The target is a co-chaperone DjlA N-terminal domain-containing protein from Pseudomonadota.

Target sequence: MGEEVITLDTRLVMAASLIYMSSIDGTIAQQEWGQLKTVVGGDDDLLEAGLDYVRDTPLDKFLADAPALLNRDQRKCILLNVYDSLLSDGTIEPEEESLFDKFLEKFEFTRESIKNELDALFVKNNTKVIGI

Starting nanobody, numbered sequentially along the chain: QVQLQESGGGVVGPGGSLRLACAFSGRYASEAEMAWFRQTPGEERDFVAAIESDGSSTSYGDFVEGRFTITRDNAKNTVNLQMNFLKPEDTADYYCAAKLRIRENVYLEYWGQGTQVTVSS

The predicted pose of the binder on its target:
Amino acid sequence: MGEEVITLDTRLVMAASLIYMSSIDGTIAQQEWGQLKTVVGGDDDLLEAGLDYVRDTPLDKFLADAPALLNRDQRKCILLNVYDSLLSDGTIEPEEESLFDKFLEKFEFTRESIKNELDALFVKNNTKVIGI
Amino acid sequence: QVQLQESGGGVVGPGGSLRLACAFSGRYASEAEMAWFRQTPGEERDFVAAIESDGSSTSYGDFVEGRFTITRDNAKNTVNLQMNFLKPEDTADYYCAAKLRIRENVYLEYWGQGTQVTVSS
Repeated sequence: MGEEVITLDTRLVMAASLIYMSSIDGTIAQQEWGQLKTVVGGDDDLLEAGLDYVRDTPLDKFLADAPALLNRDQRKCILLNVYDSLLSDGTIEPEEESLFDKFLEKFEFTRESIKNELDALFVKNNTKVIGI
Repeated sequence: QVQLQESGGGVVGPGGSLRLACAFSGRYASEAEMAWFRQTPGEERDFVAAIESDGSSTSYGDFVEGRFTITRDNAKNTVNLQMNFLKPEDTADYYCAAKLRIRENVYLEYWGQGTQVTVSS
């Protein structure tokens, strides 16, 4: 029973956000986990702490707690990295779009307020135009 | 992160036996369901056997037909596959896999790099 209490901080918000989004379909494949490591700069310990947090915390509690730990630049950075990870996996499913909208709302953004950044992410990830 | 390393593959004649081992380590590894899969070139991976984290329940693919036994030892952090009465059809790369429950219906999967089993006369 004596599980250690995991304290949410700015870095952990990034890792947890990625894990919540990646797990929406029920299974995180090993390849996908590896991609999440890349987003956090190869920091295995941070991603594992994110896993510990997500295992103990419902999504709605996370979304209620996380914004207060972040300034606006940090919120935008996290939102864009989360959305980028979805685009890199291919077509974004409606369930993923809906969850992303929930993140936007809790972080006090709208799609309009970050439209230019989202458009850039679509261009960045559209590697089919190069033949990849 | 769960790390998996298989060993024990090799070449054996029909009717022979091999014992595969998978050493597992990492955070939460002892809580993961462990499994063996196999794959021949150009085909999808076939389920061979699985064992619950506490060893209380096992399951096997239909083709096993009672010939293989999966066991685990959480004190040694190993899972083993005893393969008896091997047939040429059992020739494949054998992979250890782990499935860690994060939350209800939410899982994280890990795979080893595989070990080759060849059954030939």

Every structure and binding outcome here comes from computation, with nothing measured in an experiment.

Problem: L108, in the binder's CDR3 loop, rests against the target's I28 and W33. What does the replacement L108->Y do?

Solution: The candidate comes out far behind the starting design in the prediction, and it cannot be placed on the target with confidence. Tyrosine's broad ring and polar tip may be too much for this hydrophobic spot.

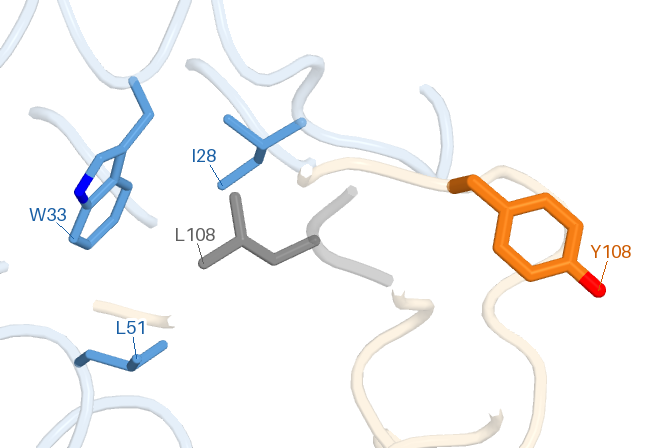
L108->Y laid onto the earlier pose, with the old side chain gray, the new one orange and target I28, W33 and L51 blue. Each close-up shows one of several predicted models, with close polar atoms joined by dashes; the description keeps to bonds found in a majority of the models.

Problem: R103 in CDR3 lies against the target's Y20. How does R103->Q fare?

Solution: Predicted affinity increases, and this becomes the running best. Q103 hydrogen-bonds to the target backbone at V54 and T57 and touches V54, while binder V106 gains contact with target S23. The shorter, neutral amide seems well placed to pair with exposed backbone.

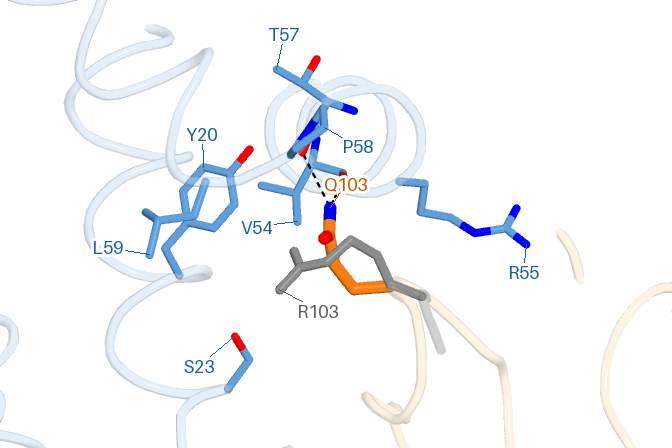
R103->Q among target Y20, S23, V54 and T57.

Problem: The binder's Y28, in CDR1, contacts target L51, D52 and R55 and hydrogen-bonds to D52. What follows from Y28->V?

Solution: This is expected to be a much weaker binder than the running best, and no reliable pose emerges. Valine has neither the reach nor the hydroxyl of tyrosine, so it probably cannot hold this target helix in the same way.

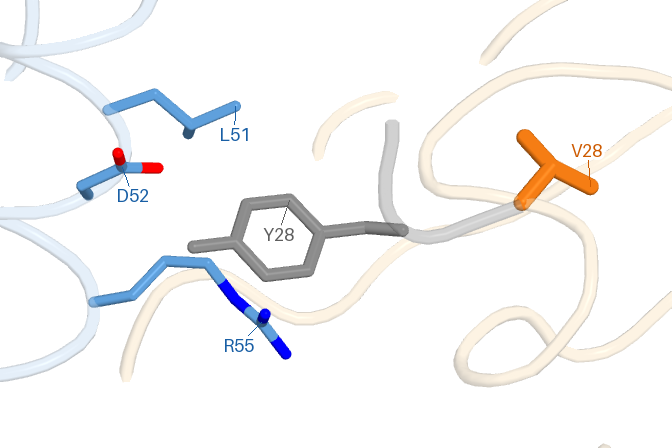
Y28->V superimposed on the earlier pose, beside target L51, D52 and R55.

Problem: E109 in CDR3 touches target T27, and its backbone hydrogen-bonds with the backbone of target I28 and Q30. What happens with E109->W?

Solution: Predicted affinity is lower, so E109 stays. Tryptophan keeps the same contacts, which leaves the decline unexplained.

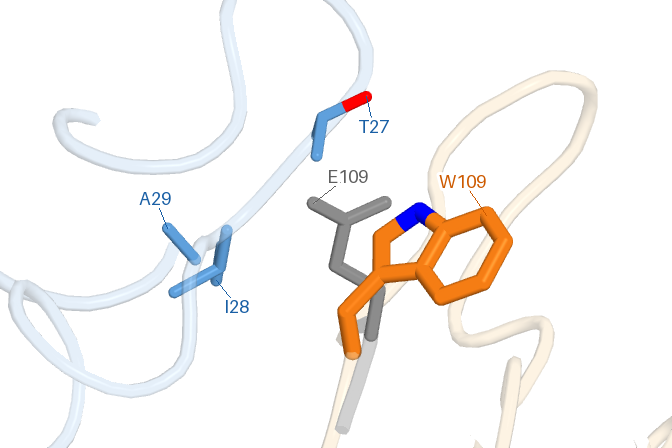
E109->W next to target T27, I28 and A29.

Problem: E31 in CDR1 forms a salt bridge with the target's R55. What is the effect of E31->R?

Solution: Predicted affinity decreases sharply, and the candidate's position on the target is uncertain. The likely cause is that an attracting pair of charges becomes a repelling one.

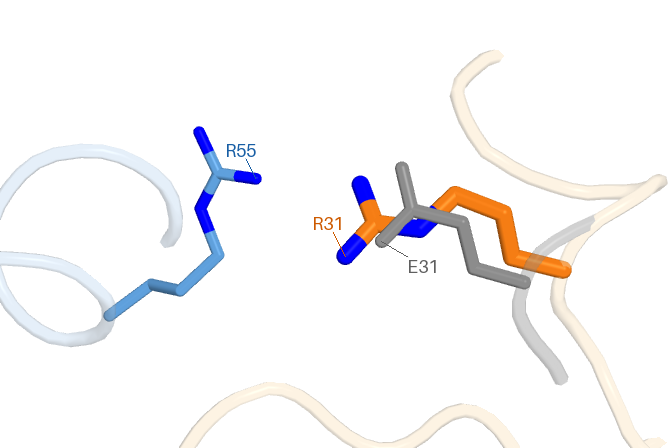
E31->R and target R55.

Problem: Y110 in CDR3 only grazes the target's Q30. How does Y110->F compare with the running best?

Solution: It comes out ahead in the prediction and is carried forward. F110 settles against target Q30 and W33, suggesting that the ring fits more closely without its hydroxyl. Elsewhere, binder Y28 gains a hydrogen bond to the backbone of target E48 and leaves target R55, which binder L100 now touches. Binder Q1 loses its backbone hydrogen bond to E48.

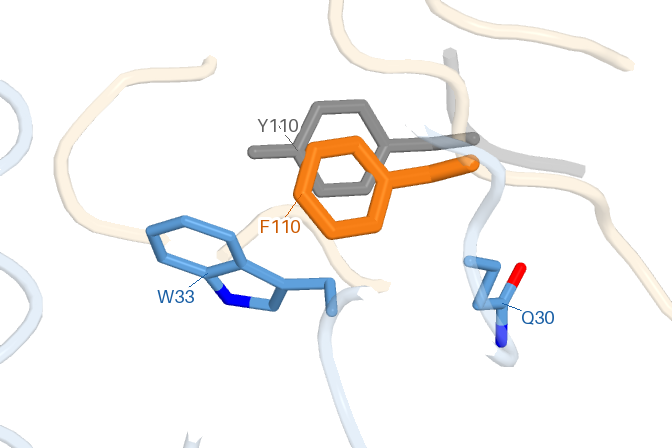
Y110->F beside target Q30 and W33.

Problem: Y107 in CDR3 pairs backbone to backbone with the target's G26 and I28. What does Y107->L do?

Solution: Predicted affinity is essentially unchanged, and the running best keeps Y107. Leucine makes the same hydrogen bonds, presumably because they depend on the main chain and ask little of the side chain.

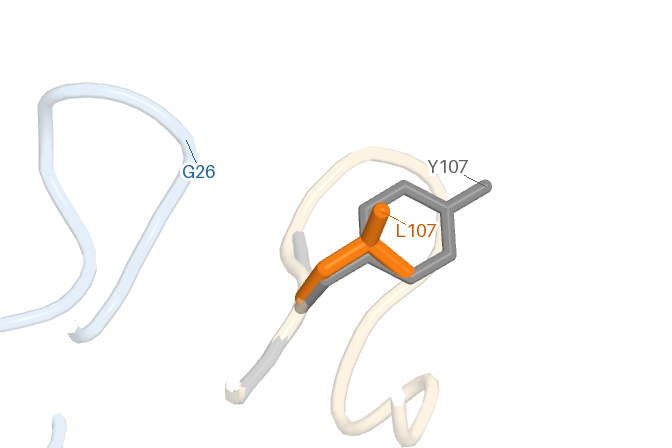
Y107->L near target G26.

Problem: V106 in CDR3 sits against the target's S23 and G26. What comes of V106->S?

Solution: The candidate is expected to be a stronger binder and takes over as the running best. S106 touches the same residues, binder Q1 regains its bond to target E48, and binder I102 loses contact with target R55. These contacts give no clear explanation, though a polar side chain may suit the serine and backbone where this target helix ends.

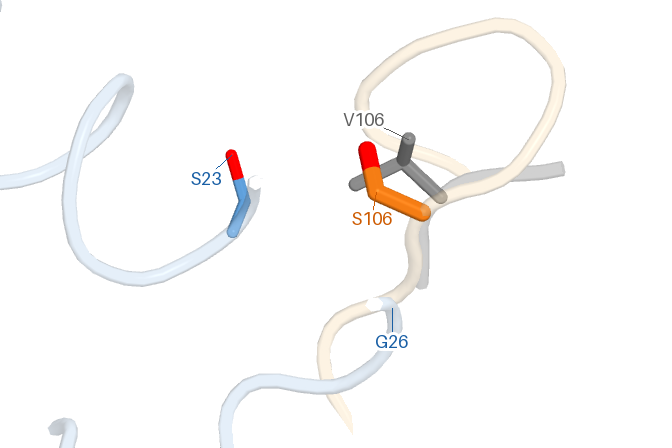
V106->S with target S23 and G26.

Problem: The binder's F110 lies against target Q30 and W33. With S106 now in place, what does F110->Y do?

Solution: Predicted affinity decreases, and F110 is retained. Tyrosine loses W33 and again only brushes Q30. The comparison agrees in both backgrounds, supporting the idea that the hydroxyl hinders the ring's packing.

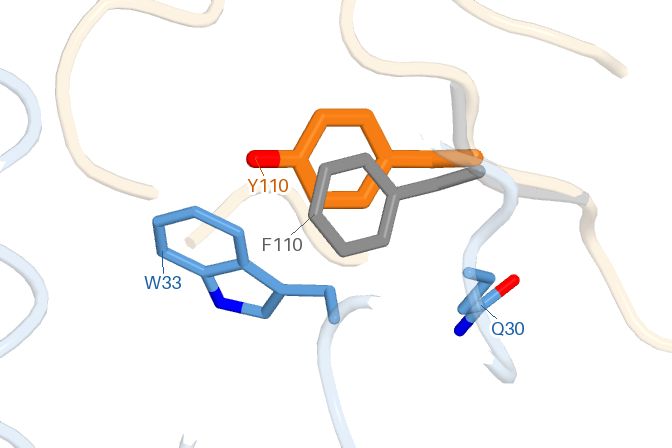
F110->Y alongside target Q30 and W33.

Problem: The binder's S106 contacts target S23 and G26. How does S106->I fare?

Solution: It comes out behind the running best in the prediction. Isoleucine touches the same pair, and binder I102 recovers its contact with target R55. As with valine, a branched hydrophobic side chain seems less suited to these polar surroundings.

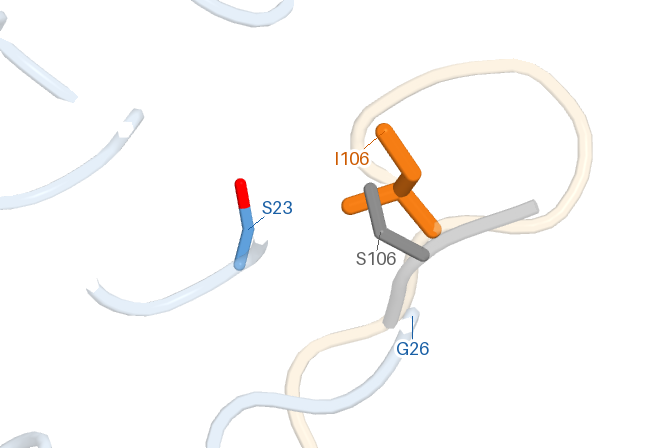
S106->I near target S23 and G26.

Problem: L100 in CDR3 leans on the target's R55. What happens with L100->W?

Solution: A weaker binder is expected. W100 makes no lasting contact with the target, perhaps because its bulky rings cannot occupy the space leucine uses beside R55.

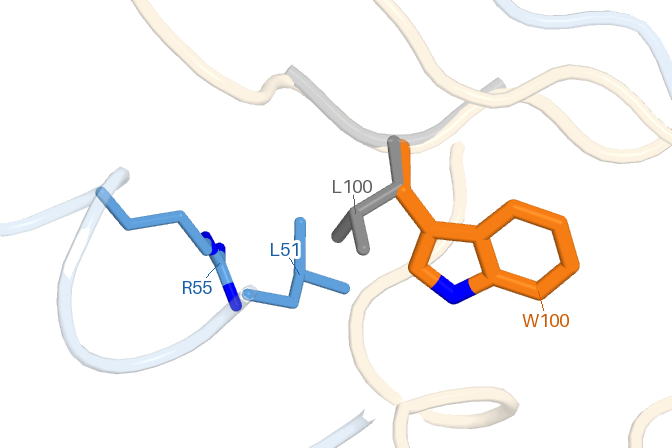
L100->W with target L51 and R55.

Problem: I102 in CDR3 nestles among the target's I28, L51 and V54. What is the result of I102->Y?

Solution: Predicted affinity is far lower. Tyrosine keeps those partners, reaches target S23 and R55, and hydrogen-bonds to S23. However, binder L100 loses its contact with R55, binder R101 its backbone hydrogen bond to R55, and binder S106 its contact with S23. The large ring probably gains its own contacts by displacing the rest of the loop.

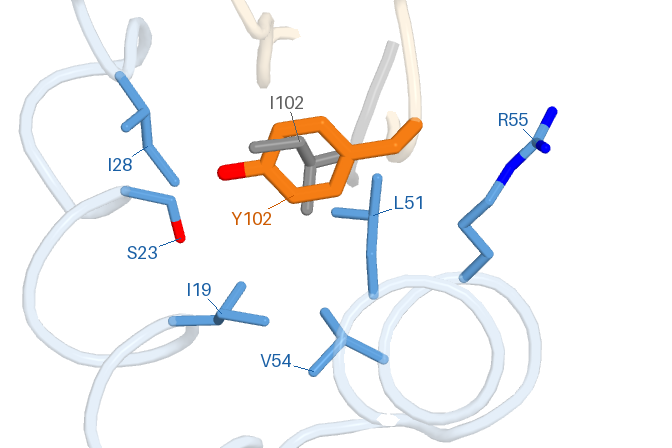
I102->Y among target S23, I28, L51, V54 and R55.

Problem: Starting again from binder I102 against target I28, L51 and V54, what does I102->M do?

Solution: The candidate comes out behind in the prediction, so I102 remains. Methionine keeps I28 and L51 and adds target S23 and R55, but gives up V54. Hydrophobic character alone appears insufficient here, and isoleucine's compact, branched shape may be what fits.

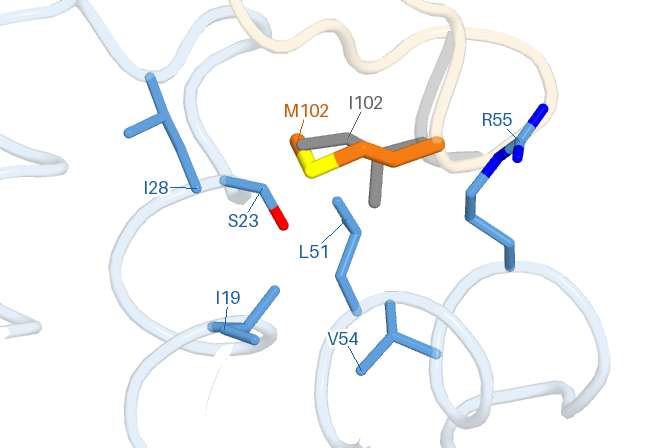
I102->M surrounded by target S23, I28, L51, V54 and R55.

Problem: The binder's L108 is in contact with target I28 and W33. How does L108->M compare?

Solution: Predicted affinity decreases. Methionine holds both contacts and extends to target L51, but binder F110 loses W33, and binder R27 and Y28 no longer rest against target E48. Together with the tyrosine result, this suggests that a side chain longer than leucine disturbs the surrounding fit.

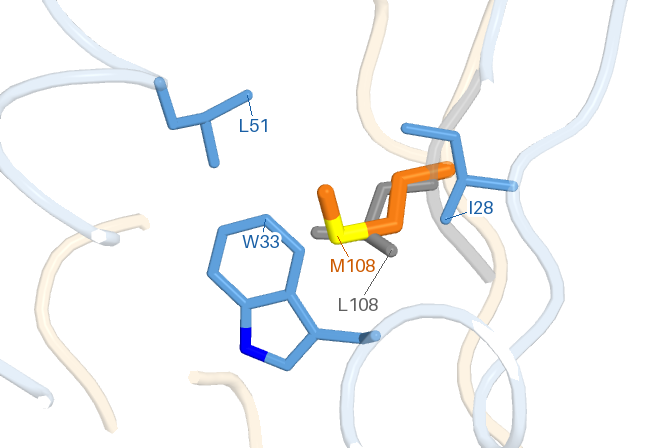
L108->M beside target I28, W33 and L51.

Problem: The binder's Q103 touches target V54 and hydrogen-bonds to the backbone of V54 and T57. What follows from Q103->F?

Solution: This is expected to be a weaker binder than the running best. Phenylalanine contacts target S23 and V54, and binder S106 gains a hydrogen bond to the S23 backbone. The ring cannot make glutamine's hydrogen bonds, and the new contacts apparently do not compensate.

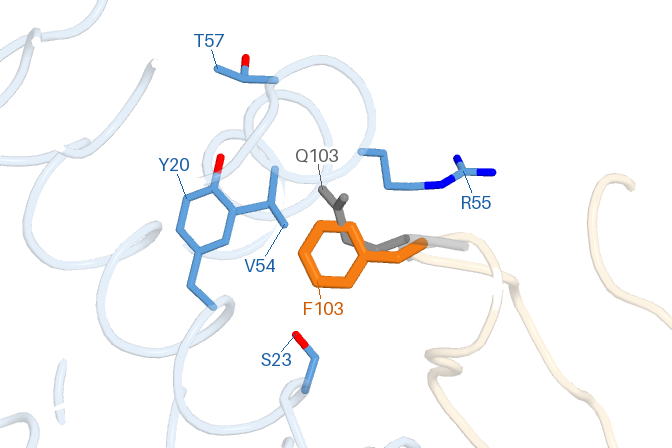
Q103->F among target Y20, S23, V54 and T57.

Problem: The binder's S106 lies beside target S23 and G26. What is the effect of S106->K?

Solution: The candidate comes out about level in the prediction, and S106 stays. Lysine touches S23 and hydrogen-bonds to the backbone of target S23 and I24, while losing G26. Since serine and lysine both serve, polarity may matter more than size at this position.

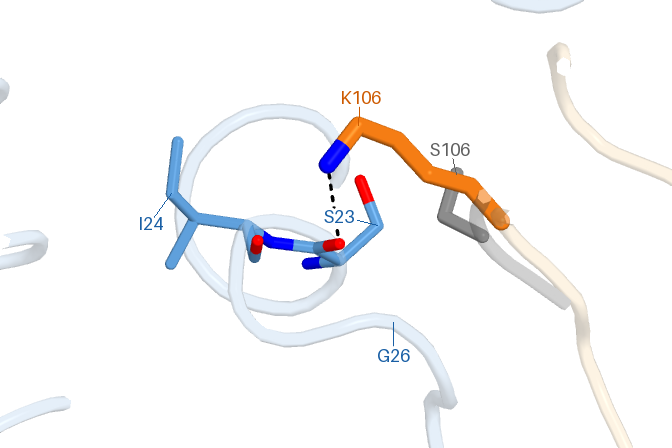
S106->K with target S23, I24 and G26.

Problem: Binder E31 still forms its salt bridge with target R55. What does E31->R do now that the running best carries S106 and F110?

Solution: Predicted affinity is lower. This time R31 forms salt bridges with target E48 and D52, but it sits near the like charge of R55. CDR1 contacts also shift: binder R27 trades its salt bridge with target D52 for one with D45, and binder Y28 meets target W33. Both Y28 and binder Q1 lose their hydrogen bonds to E48. Repulsion and rearrangement probably outweigh the new bridges.

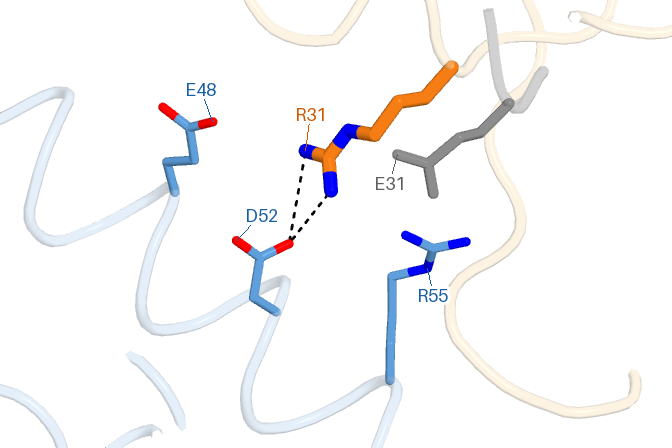
E31->R near target E48, D52 and R55.

Problem: R27 in CDR1 rests on the target's E48 and forms a salt bridge with its D52. How does R27->K fare?

Solution: Predicted affinity holds roughly steady, and R27 is kept. Lysine preserves the salt bridge, although neither it nor binder Y28 packs against E48. The positive charge seems to be the main requirement.

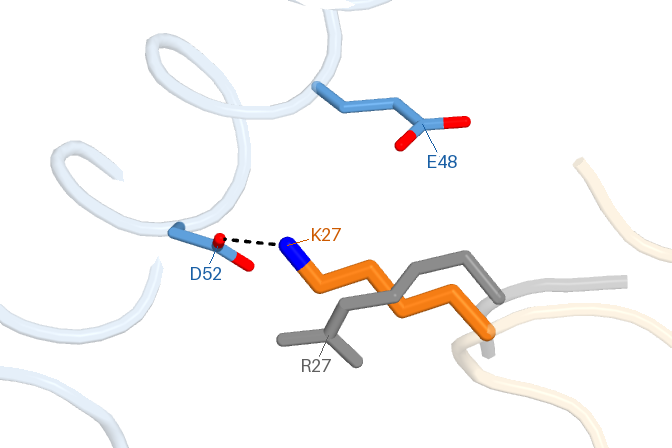
R27->K beside target E48 and D52.

The best design overall carries R103->Q, V106->S and Y110->F. Its predicted affinity is far higher than that of the starting nanobody, and its interface is modelled with moderate confidence.

Final sequence: QVQLQESGGGVVGPGGSLRLACAFSGRYASEAEMAWFRQTPGEERDFVAAIESDGSSTSYGDFVEGRFTITRDNAKNTVNLQMNFLKPEDTADYYCAAKLRIQENSYLEFWGQGTQVTVSS

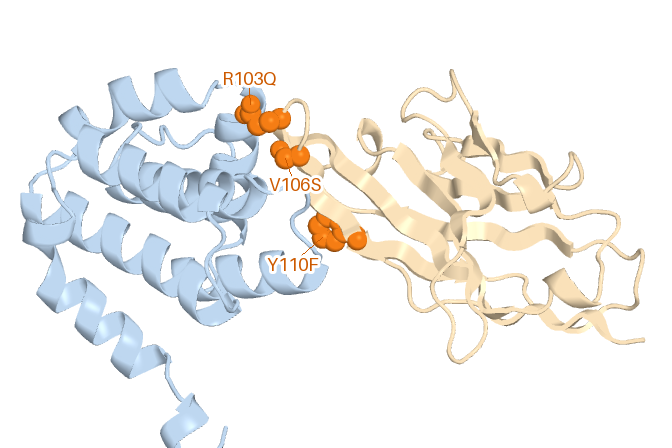
The final complex, with the target pale blue, the binder pale orange and the side chains that differ from the start shown as orange spheres.

Against this target, the predictions favor a CDR3 with closely fitting hydrophobic side chains: I102 against target I28, L51 and V54, L108 against I28 and W33, and F110 against Q30 and W33. Beside these they favor polar residues, with glutamine at binder position 103 bonding to the target backbone and serine or lysine at 106. Binder positions 107 and 109 hold the target's G26 to Q30 stretch through backbone hydrogen bonds, and 107 accepts leucine as readily as tyrosine.

In CDR1, the predictions favor tyrosine at 28 and charges that complement the target helix: positive at 27 for target D52 and negative at 31 for target R55. They disfavor reversing the charge at binder position 31, valine at 28, tryptophan at 100 or 109, branched hydrophobic residues at 106 and a ring hydroxyl at 110. They also disfavor tyrosine or methionine at 102 and 108, where reaching additional target residues can come at the expense of contacts already in place.